Nanobody mutations against a CHRD domain-containing protein

The target is a CHRD domain-containing protein from Bacteroidota.

Target sequence: MLCSILIISFLYFIPGWYDILVYNRIKHYSVMSNTCRTTGIGMILIFGLAFFSGACKKDKKDPNPSINYKEYRLFNISGGSSVDAGSFRIDELQDGNTKITILISEPFRQDGTGFQASVNKKDSEGNELVLSNLGLVNGGSGSLVVNPVLSSGTNLPVKYNELVGPYGYYVKILNGANVQARGDIE

Starting nanobody sequence: QVQLQESGGGLVQAGGSLRLSCAASGSKFILVYSGWYRQAPGKQRELLASINIKKSTYYADSVKDRFTISRDNAKNTVYLQINSLKPEDTAVYYCNSNFWENGPFLKAYWGQGTQVTVSS

Backbone model:
Amino acid sequence: MLCSILIISFLYFIPGWYDILVYNRIKHYSVMSNTCRTTGIGMILIFGLAFFSGACKKDKKDPNPSINYKEYRLFNISGGSSVDAGSFRIDELQDGNTKITILISEPFRQDGTGFQASVNKKDSEGNELVLSNLGLVNGGSGSLVVNPVLSSGTNLPVKYNELVGPYGYYVKILNGANVQARGDIE
Amino acid sequence: QVQLQESGGGLVQAGGSLRLSCAASGSKFILVYSGWYRQAPGKQRELLASINIKKSTYYADSVKDRFTISRDNAKNTVYLQINSLKPEDTAVYYCNSNFWENGPFLKAYWGQGTQVTVSS
Repeated sequence: MLCSILIISFLYFIPGWYDILVYNRIKHYSVMSNTCRTTGIGMILIFGLAFFSGACKKDKKDPNPSINYKEYRLFNISGGSSVDAGSFRIDELQDGNTKITILISEPFRQDGTGFQASVNKKDSEGNELVLSNLGLVNGGSGSLVVNPVLSSGTNLPVKYNELVGPYGYYVKILNGANVQARGDIE
Repeated sequence: QVQLQESGGGLVQAGGSLRLSCAASGSKFILVYSGWYRQAPGKQRELLASINIKKSTYYADSVKDRFTISRDNAKNTVYLQINSLKPEDTAVYYCNSNFWENGPFLKAYWGQGTQVTVSS
């Protein structure tokens, strides 16, 4: 049951934003979904043989499948103009929670680096509000998957219908202090 | 709301040290994350160090053997000890801190900056 959460906490420990998510009460959700991302690779190797059907049935027993999604573009603007830098996808899960998948395009990848990703909006005074620290995009593969997306303030799942729409949210991906990629959620 | 005030900057000779402070006013908020940045004229702002609520730290490679970040939760203050200063460390130093009060968001604030000038 406890198979995935502790590992995530330790693997992505870089600049500290990550710990906020873990510190805030992530325990409850790991229990809820404990079918464990058992489809995970490590499980395949350990239970070995009966499971080598690699095709592991495209799990019809997924208790919380994606039922809807939207895709969005990412842009790099550090060169004075807006350059396509990849995409992200936001999935609506059956329980109304959210999954985010990020993929930075190859020109903006960098082996050996992690790019901190977050979901943000501005308040009426222009201050940045951080809804969710998503963790590190792998600089080599350009990818990050977050399932489910959790609020950084409450550590509770973010609802798809409260995120996707004209509410002013955006994804921001940082290389140090520099914006490696950004895309609006609309 | 929360205001961040950096202090501790000034003029110092090469090889010297300074201790920068970033004090937050606006009690009732929990300081969750803080980072120190600098910006030299004509350059992009760069992240130097950060510290989270568990006091885990990050340092940029360019400063990791000379700079130390720490936090004092009782005073709601974050410090950056900067040692062995070089003329290239001359910049405005900023703190950025994220706070939680309630609800789903953290709120990010920037200070106004403190000048550090290192003479050769």

All structures and binding effects here come from computation, not measurement.

1. Does N98L, in the binder's CDR3 loop where N98 grazes target V130, give the target a stronger partner than the starting design? Result: Yes, a stronger one is predicted, and it becomes the baseline. Leucine makes no steady target contact at this stage, so the contacts do not explain the gain.

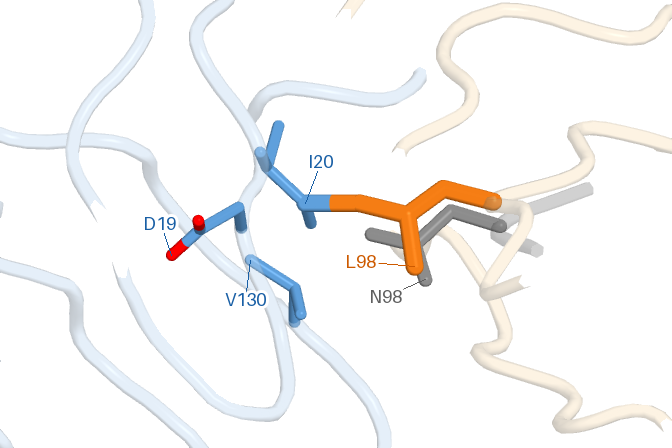
N98L is shown with target D19, I20 and V130, with the old side chain gray, the new one orange and target residues blue. Throughout, dashed lines are the polar contacts of just the one model drawn; only those that persist from model to model count as bonds in the text.

2. Which way does binding move with F105P, which removes a CDR3 ring resting against target K121, L129, L131 and Y169? Result: Sharply downward in the prediction. The variant cannot be placed reliably on the target. Proline probably cannot cover this largely nonpolar patch, and may also distort the loop.

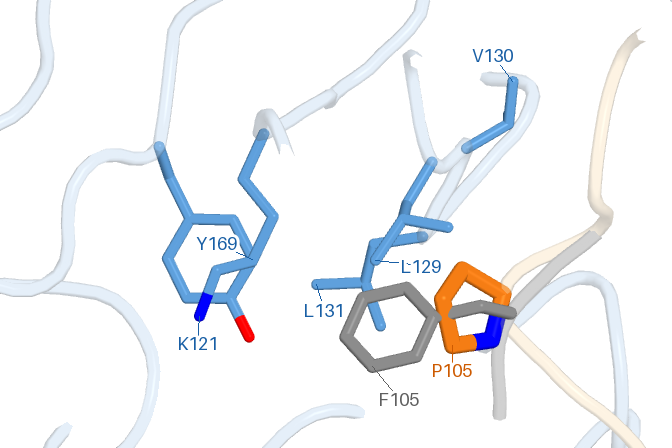
F105P is laid onto the earlier design's pose beside target K121, L129, V130, L131 and Y169.

3. In CDR3, P104 touches target L131 and shares a backbone hydrogen bond with target G153. If P104E were the only difference from the baseline, would binding remain the same? Result: No, predicted binding falls steeply, and the binder's position becomes uncertain. A charged side chain may be poorly suited to lying beside the target's nonpolar L131.

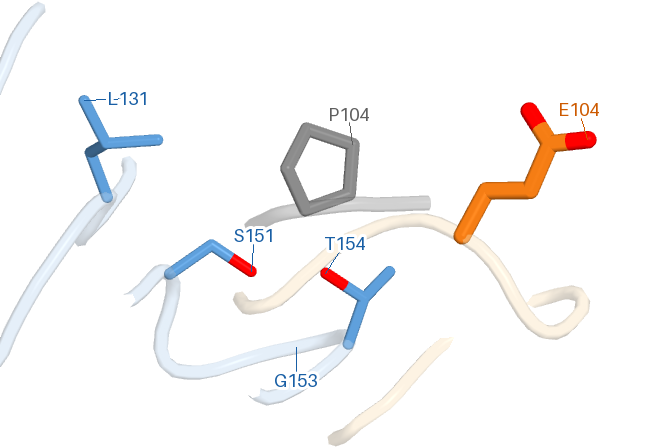
P104E is laid onto the earlier design's pose beside target L131, S151, G153 and T154.

4. CDR3 residue L106 leans on target S152, and its backbone hydrogen-bonds to that of target V130. Does L106D make a stronger partner? Result: No, a far weaker one is predicted, with no dependable binding arrangement. Burying a negative charge next to target V130 is probably costly.

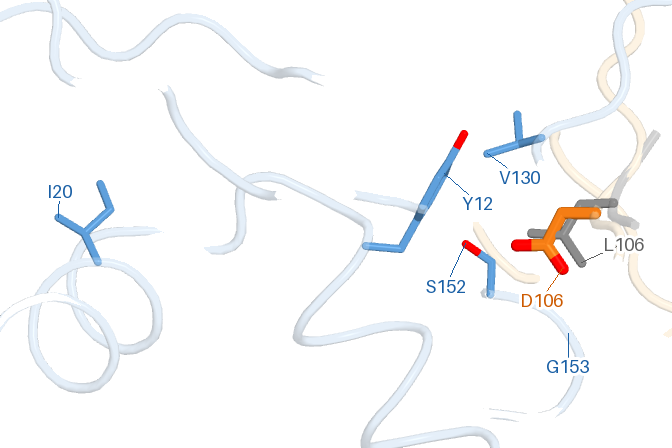
L106D is shown with target Y12, I20, V130, S152 and G153.

5. In which direction does binding go with L106A, which shortens that same leucine beside target V130 and S152? Result: Upward, as modelled, and this variant becomes the baseline. Alanine keeps the backbone bond to target V130 but leaves S152, and the binder shifts. Its Y33 now meets target Q116 and N133, while its Y37, K107 and A108 lose contacts with target A177, L129 and E128, respectively. A small, uncharged side chain may let the binder settle more favorably.

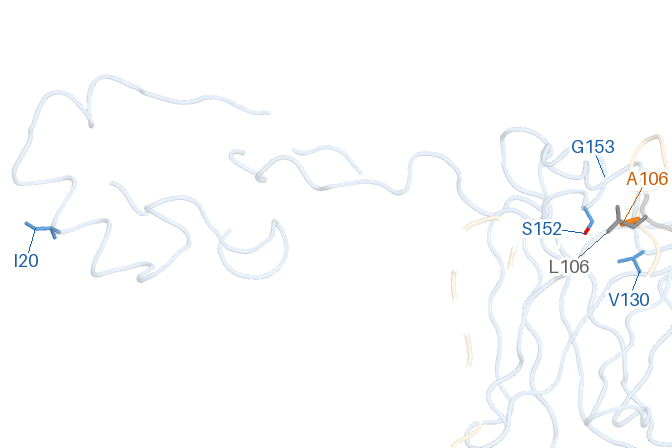
L106A is shown with target I20, V130, S152 and G153.

6. Binder F105 now lies against target L129, L131 and Y169. Would binding stay the same with F105L alone? Result: No, it is predicted to drop greatly, and no reliable placement emerges. Leucine is still hydrophobic, so the patch seems to need the size or flat face of the ring as well.

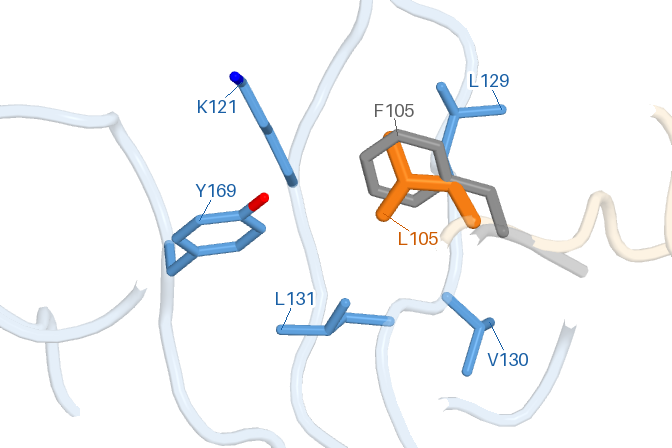
F105L is shown with target K121, L129, V130, L131 and Y169.

7. In CDR1, Y33 hydrogen-bonds to target Q116 and touches both it and N133. Binder P104 meets target L131 and bonds through its backbone to target S151 and G153. Do Y33A and P104T together make a stronger partner? Result: No, a much weaker one is predicted, and how it would sit is unclear. Lost packing at either site could be responsible, but the two effects cannot be separated.

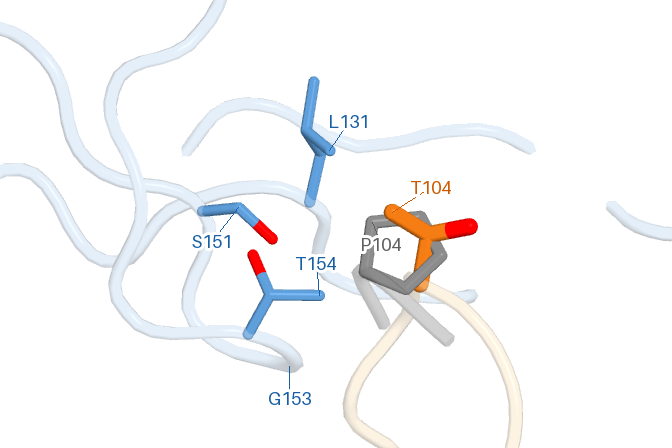
P104T is shown with target L131, S151, G153 and T154.

8. Which way does binding move with Y33L, replacing the binder's tyrosine at target Q116 and N133 with a smaller, nonpolar residue? Result: Upward in the prediction, making this the baseline. Leucine only brushes those residues, so the tyrosine's hydrogen bond appears dispensable. Framework R45 gains a backbone bond to target A177, while binder W100 and P104 lose their hydrogen bonds to target G153, and P104 leaves target L131. The gain may reflect this wider rearrangement.

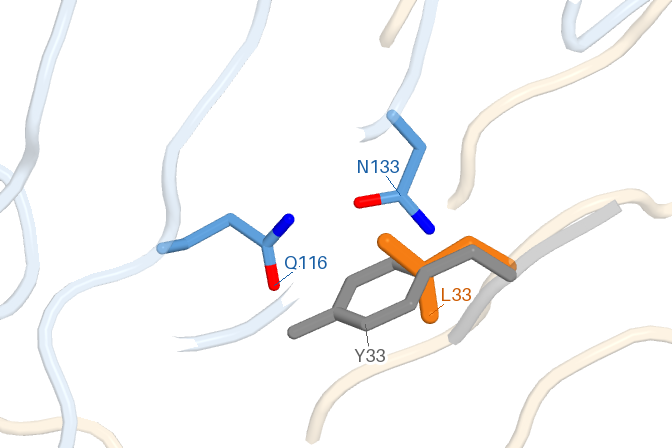
Y33L is shown with target Q116 and N133.

9. In this baseline, binder F105 contacts target K121, L129, V130, L131 and Y169. If F105L were the only difference, would binding hold steady? Result: No, computed binding decreases sharply, leaving the binder without a trustworthy position. The mutation in CDR1 has apparently not eased the dependence on the ring.

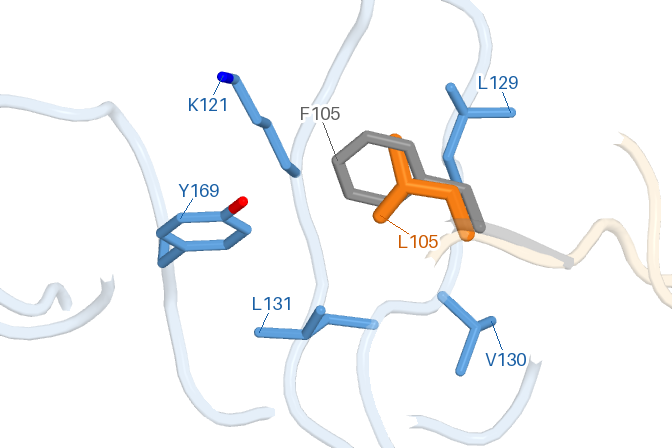
F105L is shown among target K121, L129, V130, L131 and Y169.

10. Does G103R, at a CDR3 glycine that skims target T154, give the target a stronger partner? Result: No, a far weaker one is predicted. Arginine rests on target T154, and binder P104 regains its contacts with target L131 and G153. These added contacts do not explain the loss, though the loop may need glycine's backbone freedom.

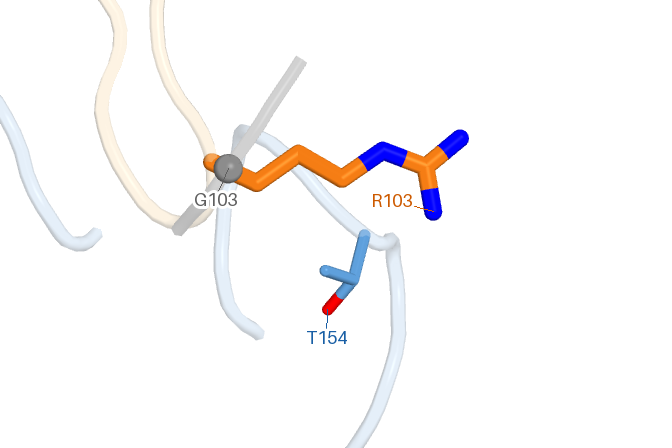
G103R is shown with target T154.

11. In CDR3, the P104 backbone hydrogen-bonds to target S151, and K107 lies against target L129. Which way does binding go with P104L plus K107R? Result: Upward, as predicted binding improves, and both mutations enter the baseline. Leucine lightly touches target V130, L131 and S151 without the hydrogen bond, while arginine keeps the contact with target L129. The contacts offer no clear explanation, and neither mutation can be credited alone.

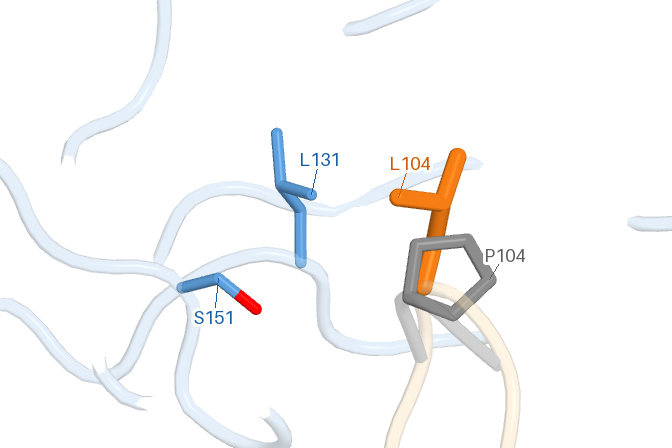
P104L is shown with target L131 and S151.

12. With its neighbors changed, binder F105 still sits among target K121, L129, V130, L131 and Y169. Would F105L now leave binding the same? Result: No, a large decrease is predicted, and the modelled complex is unreliable. Even in the altered loop, leucine seems unable to fill the ring's place.

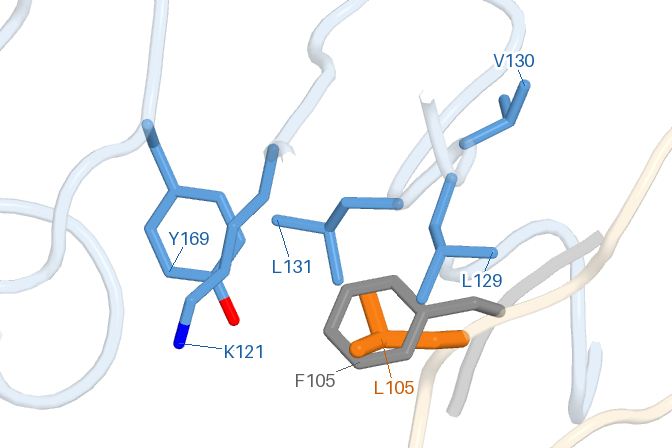
F105L is shown beside target K121, L129, V130, L131 and Y169.

13. In CDR3, W100 rests on target G153, while F105 occupies the patch around target L129 and L131. Does combining W100R with F105L make a stronger partner? Result: No, a much weaker one is expected. Arginine touches target G153 and hydrogen-bonds to its backbone, and several other contacts shift. Leucine retains target L129 and L131 but loses K121, V130 and Y169. Given its effect alone, F105L is the likely cause.

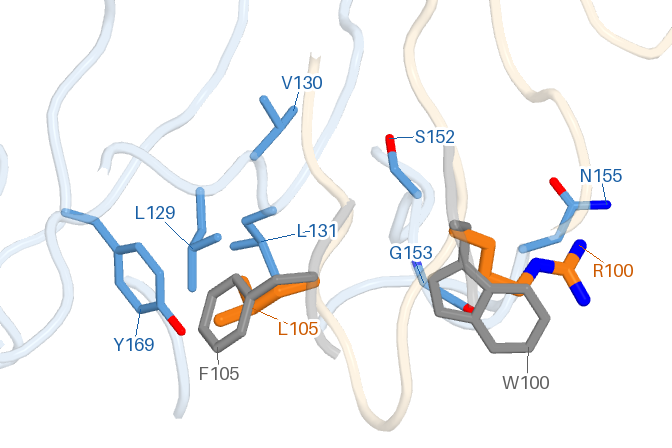
F105L and W100R are shown with target L129, V130, L131, S152, G153, N155 and Y169.

14. What is the direction of any change with W100R alone, replacing the binder's tryptophan at target G153? Result: Essentially no change is predicted, so the baseline keeps W100. Arginine maintains that contact and hydrogen-bonds to the backbone of target S152. Binder L104 gains a backbone bond to target G153, binder R107 moves from target L129 to N127, and framework W110 leaves target A177. These gains and losses may cancel.

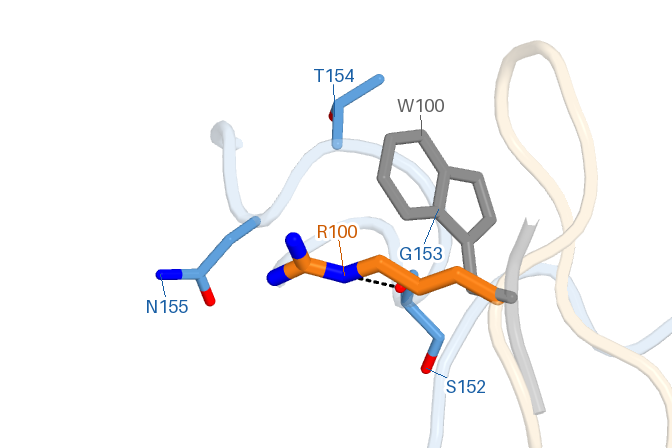
W100R is shown with target S152, G153, T154 and N155.

15. Binder W100 and R107 touch target G153 and L129, respectively. If W100H and R107F were the only differences, would binding remain the same? Result: No, it is predicted to decrease. Both contacts persist, and histidine adds a hydrogen bond to the backbone of target G153. The contacts therefore do not account for the decline, and either mutation could be responsible.

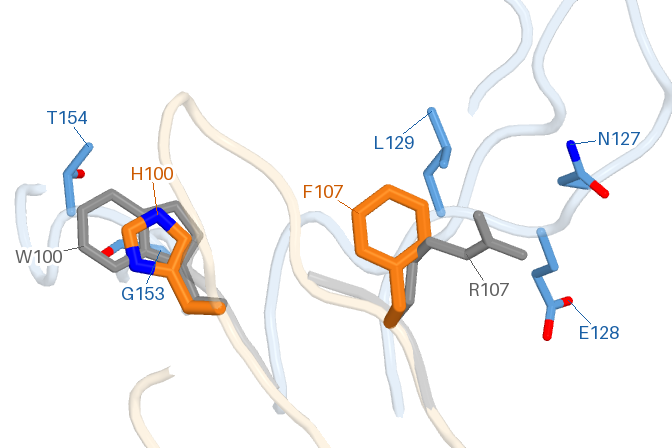
R107F and W100H are shown with target N127, E128, L129, G153 and T154.

16. Binder L104 sits loosely against target V130, L131 and S151. Does L104Q make a stronger partner than the baseline? Result: No, a weaker one is predicted. Glutamine lies against target L131, and its backbone hydrogen-bonds to target S151. As with glutamate earlier, a polar side chain may suit this spot less well than a nonpolar one.

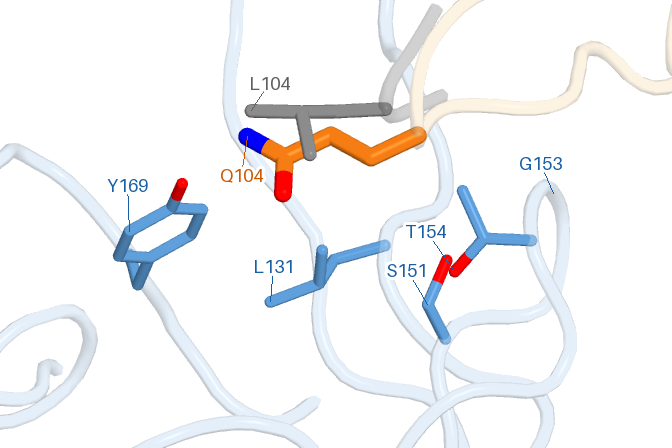
L104Q is shown with target L131, S151, G153, T154 and Y169.

17. In CDR2, Y58 contacts target T113, G114 and L136, hydrogen-bonding to T113 and the G114 backbone. Which way does binding move with Y58H? Result: Downward, as modelled binding deteriorates. Histidine keeps only the contact with target L136, probably because it is too short to reach the tyrosine's hydrogen-bond partners.

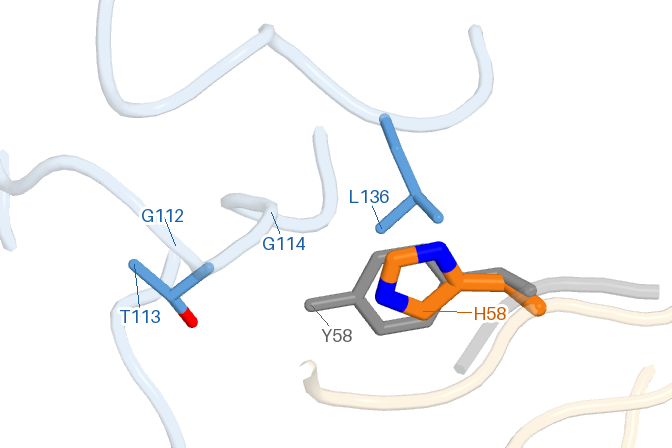
Y58H is shown with target G112, T113, G114 and L136.

The best design is variant 11, which carries Y33L, N98L, P104L, L106A and K107R. It is predicted to bind far better than the starting nanobody, and its interface is modelled with confidence.

Final sequence: QVQLQESGGGLVQAGGSLRLSCAASGSKFILVLSGWYRQAPGKQRELLASINIKKSTYYADSVKDRFTISRDNAKNTVYLQINSLKPEDTAVYYCNSLFWENGLFARAYWGQGTQVTVSS

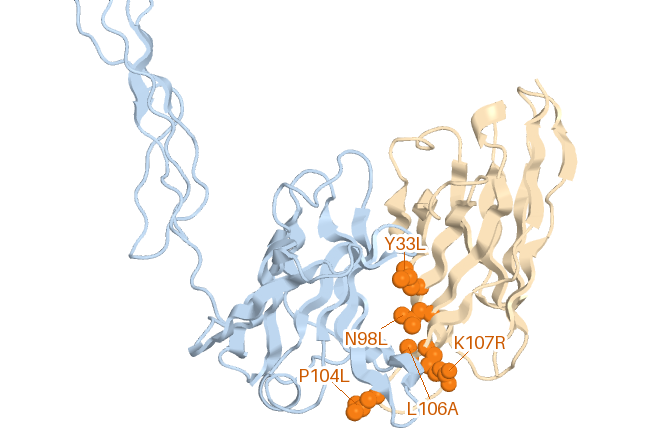
The whole final complex is shown with the target pale blue, the binder pale orange and the side chains that differ from the start as orange spheres.

For this target, the predictions favor a CDR3 anchored by F105, whose aromatic ring covers target K121, L129, V130, L131 and Y169. Next to it, they favor a small, uncharged alanine at binder position 106, with its backbone bonded to target V130. Binder Y58 supplies another foothold, with the reach to hydrogen-bond to target T113 and G114. Leucine is preferred over the starting residues at binder positions 33 and 98, which end up against target Q116 and V130. Binder L104 and R107 are supported as a pair, and position 100 accepts tryptophan or arginine.

Within the binder, the predictions argue against leucine or proline at 105, acidic residues at 104 or 106, glutamine at 104, arginine in place of G103, histidine at 58, and the pairs Y33A with P104T and W100H with R107F.